# Minibinder substitutions against a ferric uptake regulator

The target was a ferric uptake regulator family protein from Priestia.

Target sequence: MTQEDYLFYLRKKNYTITSQRKILINYFYNNREKAVSAKKIISNLKKTNKKISFDTIYKNLNLFVNIQILECEKIDGEKHFNLGNPIFKG

Starting binder: SSNLSESTRQEMQDIGSRIAAIADAIFAELMELKEKLEGEGSEEEVEAVERLLDALMDFEFRIMDAIYD

Predicted structure:
Amino acid sequence: MTQEDYLFYLRKKNYTITSQRKILINYFYNNREKAVSAKKIISNLKKTNKKISFDTIYKNLNLFVNIQILECEKIDGEKHFNLGNPIFKG
Amino acid sequence: SSNLSESTRQEMQDIGSRIAAIADAIFAELMELKEKLEGEGSEEEVEAVERLLDALMDFEFRIMDAIYD
Repeated sequence: MTQEDYLFYLRKKNYTITSQRKILINYFYNNREKAVSAKKIISNLKKTNKKISFDTIYKNLNLFVNIQILECEKIDGEKHFNLGNPIFKG
Repeated sequence: SSNLSESTRQEMQDIGSRIAAIADAIFAELMELKEKLEGEGSEEEVEAVERLLDALMDFEFRIMDAIYD
């Protein structure tokens, strides 16, 4: 799936494509080779996007896992995230 | 979670949002302090601020997990 495919899938699921959601999808697309820890995600995103909040990051990570844009696993007690492969069916 | 009233769940989420806002403000202050210390070449102090930033991130995720899980 391309980055645009993930954005299209998000819209198909009736979610607004906000700038914060674009930032998150772009981040994971550029880091898709391995799972990334929650702390590394927060640190990197807040460094490059100083106005993005913890609340925004957390809620969208959970949303993206719930709709299968992301997959989540625990490694040494910390959540790690990577791009999923949601199938567009319609 | 299954035994929480809707009003209790909402109150917990409201408190969680307030905690997140406070954490964001503290994160910004610590980042400003870190940048100042980096400009002064204070390596040990930078590392101490980085440990605080790490602890704040762990705290916030644990709080959000407890409220929304």

All structures were computed, and every effect on binding was estimated from those models rather than measured.

## Round 1: D58N+E60D+Y68S

D58N+E60D+Y68S was predicted to bind far worse than the starting design, which remained the parent. Binder D58 had formed a salt bridge with target K39, E60 had rested against target F54, and Y68 had covered target Y58 and K59. The variant could not be placed reliably. Losing a charge and an aromatic ring may both have mattered, but their effects were not separated.

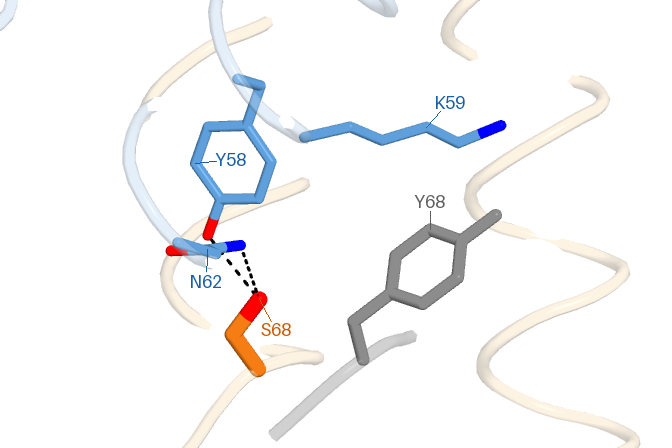
Y68S beside target Y58, K59 and N62, with the old side chain gray, the new one orange and target residues blue. The close-ups each come from a single predicted structure, whose polar contacts are dashed; only those that persist from model to model count as bonds in the text.

## Round 2: F61W

With F61W, computed binding went up. On the binder's second helix, F61 had touched target A38, I42 and Y58. Tryptophan kept these and also reached target L61, K79 and F81, suggesting that its larger ring filled more of this mostly nonpolar patch. Although binder D24 stopped packing against target F54, the variant became the parent.

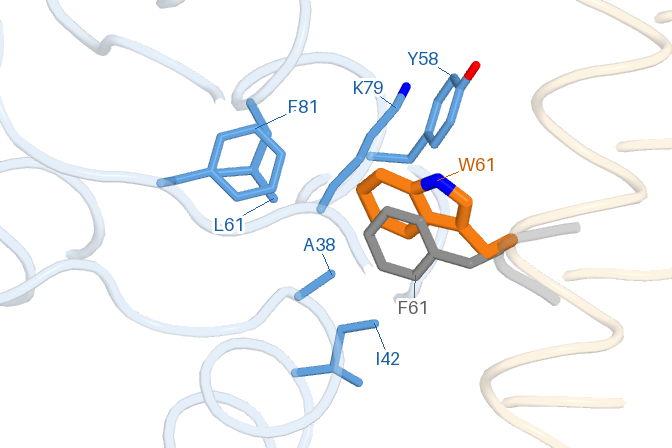
F61W among target A38, I42, Y58, L61, K79 and F81.

## Round 3: A20N+E60Q

A20N+E60Q increased predicted affinity. On the binder's first helix, A20 had only grazed target F54 and D55, whereas asparagine hydrogen-bonded to D55, as binder S17 now did too. Binder Q60 stayed against target F54, joined by W61 and M64, while A23 and F27 left that ring.

An amide donor suits an aspartate, and a neutral side chain may suit a phenyl ring better than an acid does, so either substitution could have helped. Both were carried forward.

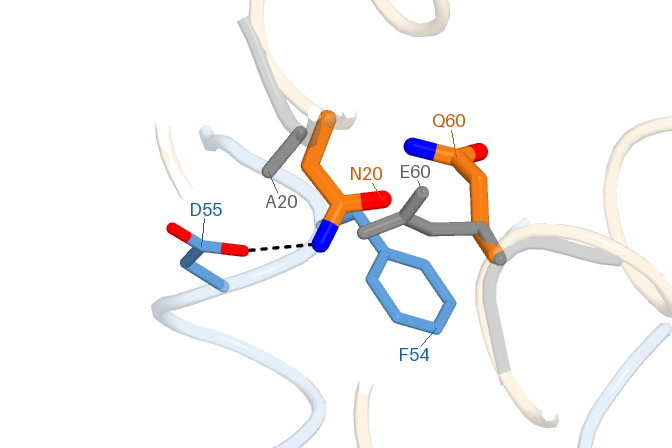
A20N+E60Q near target F54 and D55.

## Round 4: S1N+W61L

The predicted effect of S1N+W61L was negative. Leucine retained target A38, I42 and F54 but no longer reached target Y58, L61, K79 or F81, and binder Y68 lost target K59. Binder position 1 made no lasting contact in either form, so reduced coverage from position 61 seemed the likelier cause. The parent was kept.

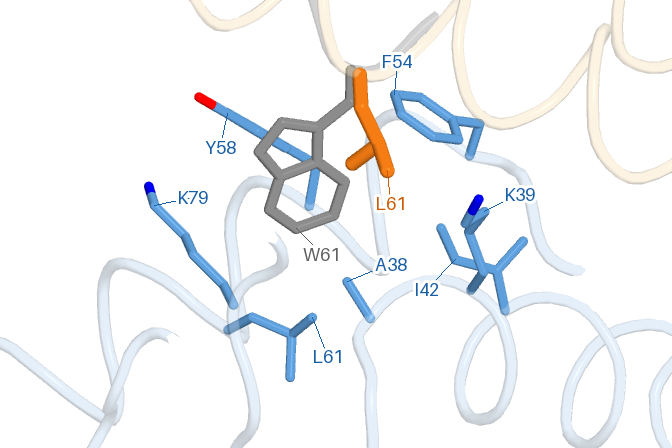
W61L with target A38, I42, F54, Y58, L61 and K79.

## Round 5: A23G

A23G left computed binding essentially unchanged. Neither alanine nor glycine at this first-helix position consistently touched the target. Binder D24 gained contact with target S53 while binder S17 lost its hydrogen bond to target D55, shifts that may have offset each other. The substitution was not adopted.

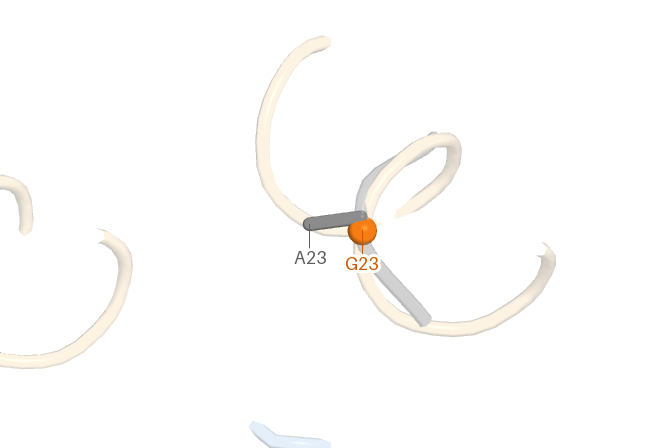
A23G, with no target residue near enough to draw.

## Round 6: E40S+W61L+R62S

E40S+W61L+R62S lowered predicted affinity and was set aside. Binder positions 40 and 62 had no stable target partner before or after. As in round 4, leucine covered only target A38, I42 and F54, and binder M64 and Y68 lost target D55 and K59, respectively. The smaller footprint was a plausible cause, though the serines could also have weakened the helices.

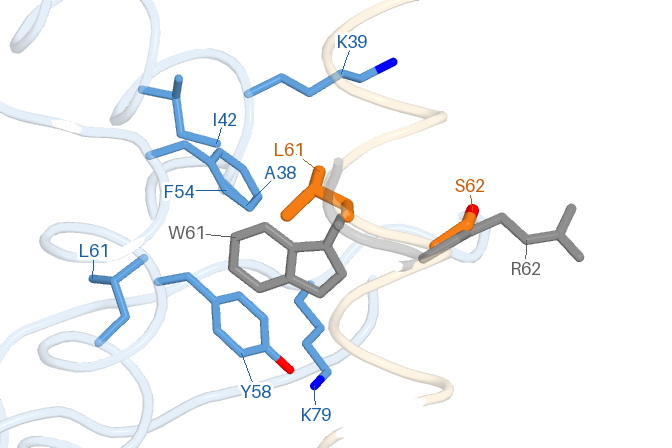
W61L and R62S, with target residues including A38, I42, F54 and Y58.

## Round 7: M57L

M57L was predicted to bind worse. On the second helix, methionine had lain against target K39 and I42. Leucine kept both and added target F54, but binder W61 lost target K79. The branched side chain may have altered how the tryptophan sat one turn away. The parent retained M57.

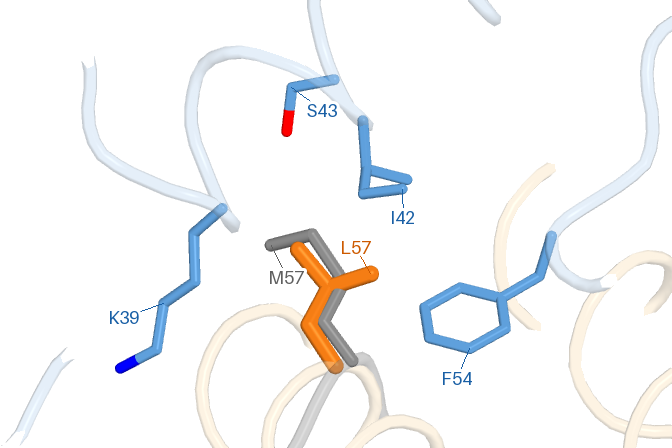
M57L beside target K39, I42, S43 and F54.

## Round 8: N20Y+M64H

With N20Y+M64H, computed binding fell sharply, and the parent stood. Binder N20 had hydrogen-bonded to target D55, and M64 had fitted against target F54, D55 and Y58. No dependable bound arrangement emerged for the variant. Tyrosine may have been too bulky, or histidine too polar and rigid to replace methionine.

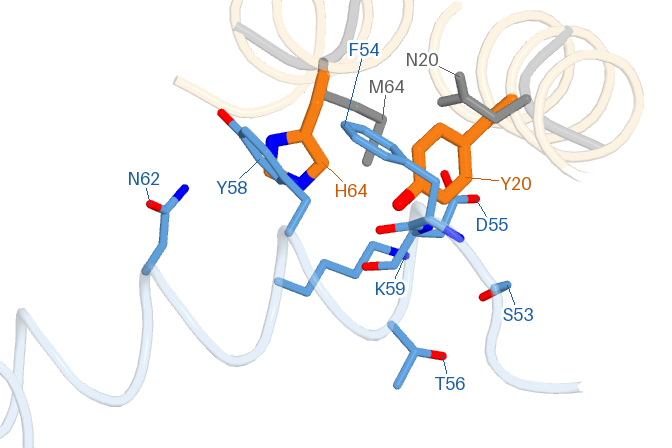
N20Y+M64H laid onto the parent's pose, near target F54, D55, Y58 and K59.

## Round 9: N20G+M57E+W61F

N20G+M57E+W61F had a strongly negative predicted effect and was discarded. The modelled complex was too uncertain to assign new contacts. The substitutions removed the amide that bonded to target D55, introduced a charge where methionine had met target I42, and shrank the ring at binder position 61. Any of these could have contributed.

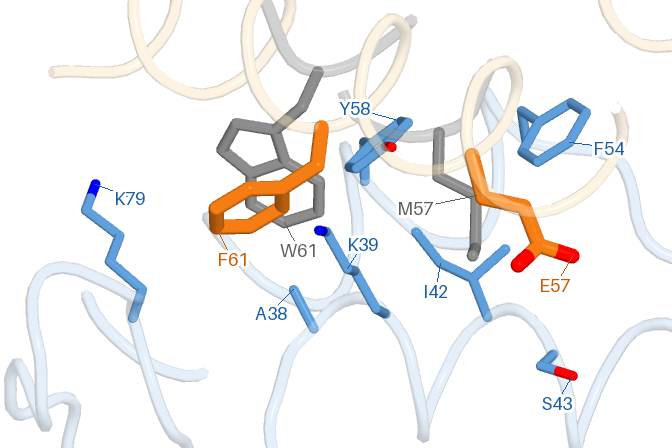
M57E and W61F with target A38, K39, I42, F54 and Y58.

## Round 10: A55S+W61L

Predicted affinity decreased with A55S+W61L, so the parent was unchanged. Binder position 55 stayed out of regular contact. Leucine this time met target A38, F54 and Y58, giving up target I42, L61, K79 and F81. New first-helix contacts with target F54 and S43 apparently did not compensate.

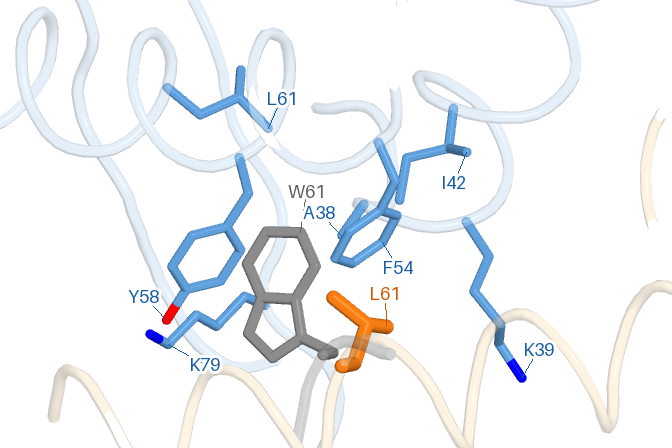
W61L near target A38, I42, F54, Y58, L61 and K79.

## Round 11: M57E

M57E alone was predicted to bind much worse and was rejected. Glutamate still touched target K39 and I42, but binder D54 and D58 both lost their salt bridges to K39. An acid beside a lysine can look attractive, yet this lysine already had partners. The added charge probably disturbed them while matching the nonpolar I42 poorly.

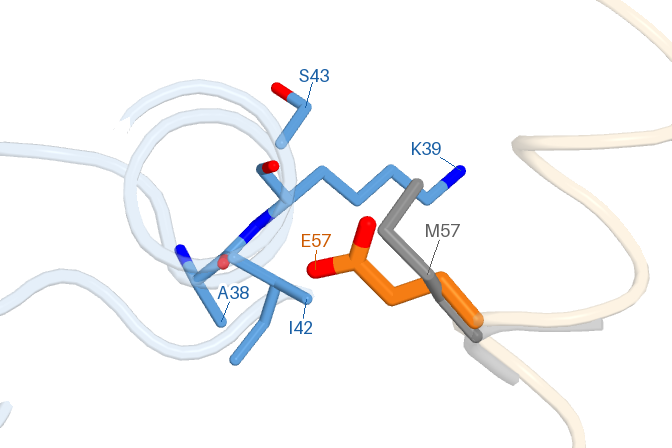
M57E beside target A38, K39, I42 and S43.

## Round 12: D24N

D24N sent computed binding steeply down. On the first helix, aspartate had formed a salt bridge with target K46 and a hydrogen bond to the backbone of target F54. Asparagine made neither and only brushed target F54 and D55. Binder S17 and N20 also lost their hydrogen bonds to target D55, and binder D54 its salt bridge to target K39. Such broad losses from a similarly sized residue suggested that the charge anchored the interface. D24 stayed.

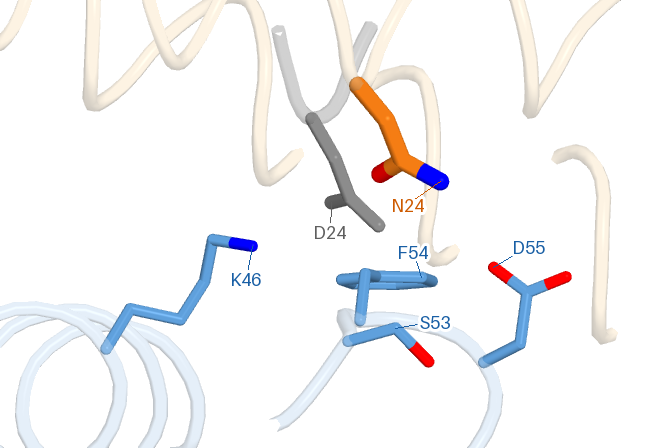
D24N with target K46, S53, F54 and D55.

## Round 13: L53A+M57L

For L53A+M57L, the predicted effect was large and negative, and neither was kept. Binder L57 contacted target K39 and I42, and W61 again lost target K79. Binder M31 and Y68 also parted from target K47 and K59, respectively. Binder position 53 had no persistent target contact, so the larger drop than with M57L alone may have reflected poorer packing within the binder.

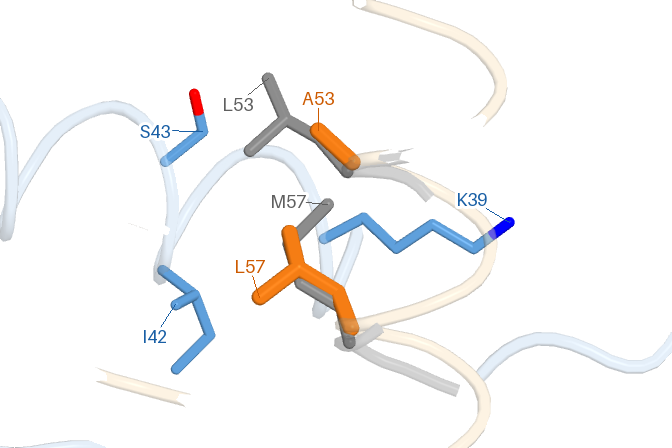
L53A+M57L with target K39, I42 and S43.

## Round 14: D24F+F27A+Y68V

D24F+F27A+Y68V greatly decreased predicted affinity, leaving the parent in place. Binder D24 and F27 had both engaged target K46, while Y68 had lain against target Y58 and K59. The variant had no trustworthy placement. Given round 12, losing the aspartate may have been enough, although trimming the aromatic residues could have added to the cost.

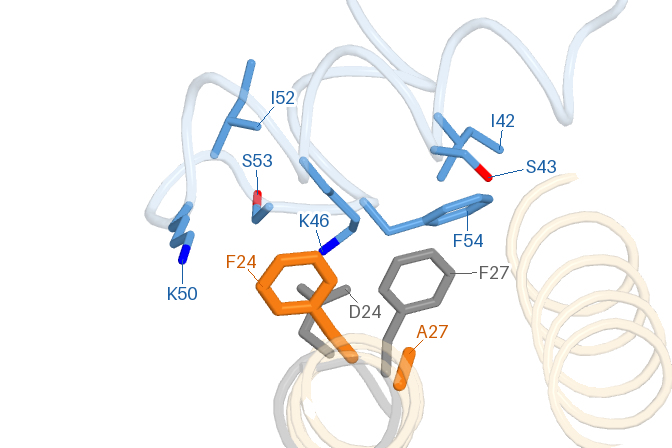
D24F and F27A laid onto the parent's pose, near target S43, K46, S53 and F54.

## Round 15: A23G+M57L+W61L

A23G+M57L+W61L was predicted to bind better and became the parent. Binder L57 added target S43 and F54 to methionine's contacts with K39 and I42. Binder L61 gave up target L61, K79 and F81, but held A38, I42, F54 and Y58 and gained K39. G23 made no regular contact, though binder N20 now nestled against target F54 and D55, and D24 against target S53.

Separately, A23G had been neutral and M57L unfavorable, and the earlier W61L variants had all fared worse. Perhaps the leucines fitted together better than either did beside its former neighbor, with glycine letting the first helix settle. The gain could be credited only to the combination.

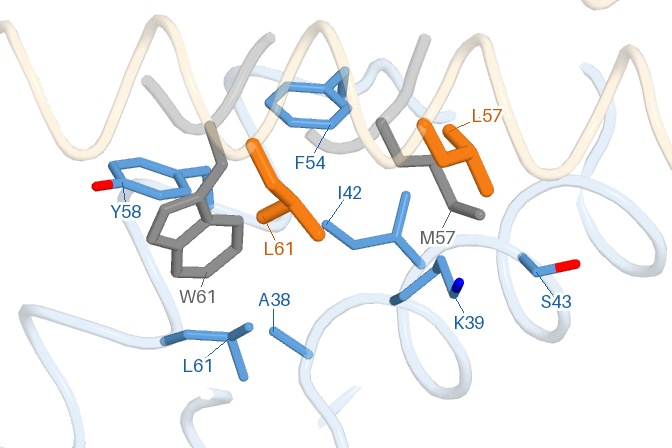
M57L and W61L among target A38, K39, I42, S43, F54 and Y58.

## Round 16: L57G+L61V

After L57G+L61V, computed binding dropped far below the parent's. Glycine merely skimmed target K39, losing I42, S43 and F54, and valine fell short of target I42 and Y58. The salt bridge from binder E50 to target K47 also disappeared. The smaller residues probably underfilled the interface, and both favor helices less than leucine does. The leucines were retained.

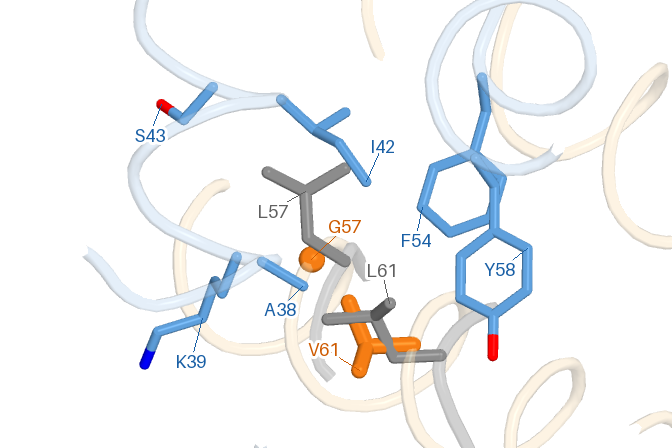
L57G+L61V beside target A38, K39, I42, S43, F54 and Y58.

## Round 17: F27E+E50W+Q60V

F27E+E50W+Q60V was predicted to bind far worse and was dropped. Binder F27 had leaned on target K46 and K47, E50 had paired with K47, and Q60 had touched target F54. Lost packing along the lysines and a lost salt bridge were plausible costs, but without a credible complex the cause remained unresolved.

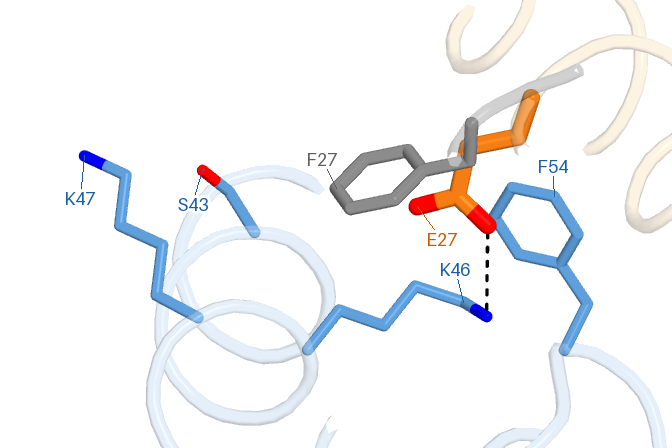
F27E near target S43, K46, K47 and F54.

## Round 18: N20Q

N20Q caused a large decrease in predicted affinity, so N20 was kept. Glutamine still touched target F54 but lost both the packing and the hydrogen bond with target D55. Binder S17 lost its bond to D55 too, while E50 and L57 separated from target K47 and I42, respectively. The extra methylene probably pushed the amide out of position.

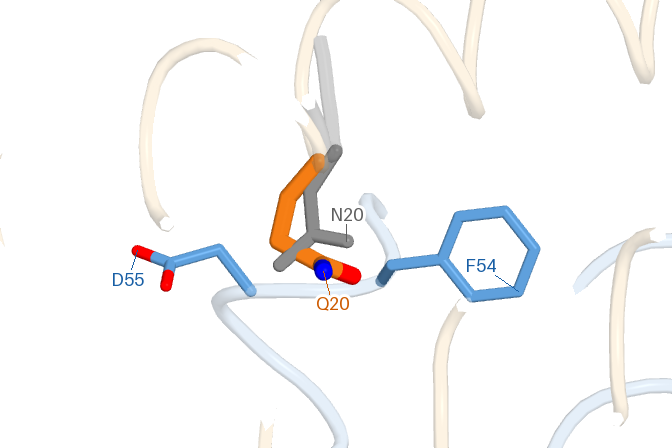
N20Q beside target F54 and D55.

## What the predictions favored

The best design came from round 15. It carried A20N+A23G+M57L+E60Q+F61L relative to the start and was predicted to bind far better than that design.

Final binder: SSNLSESTRQEMQDIGSRINAIGDAIFAELMELKEKLEGEGSEEEVEAVERLLDALLDFQLRIMDAIYD

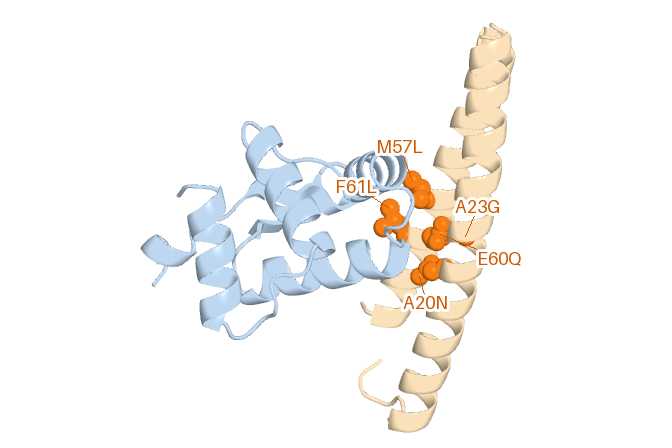
The final complex, with the target pale blue, the binder pale orange and side chains differing from the start as orange spheres.

The predictions favored a nonpolar center, with binder L57, L61 and M64 covering target A38, I42, F54 and Y58. Positions 57 and 61 appeared coupled: methionine with tryptophan did well, and paired leucines with G23 did better. On the first helix, the models preferred a charged D24 for target K46 and the F54 backbone, and the short amide of N20, alongside S17, for target D55.

Around this center, binder acids met target lysines: D54 and D58 with K39, E50 with K47, and D65 with K79. Binder F27, Q60 and Y68 added packing, though none of these surrounding positions was tested alone. The changes to avoid, by these predictions, were neutralizing D24, lengthening N20, placing an acid at position 57, and shrinking positions 57 and 61 together below the size of leucine.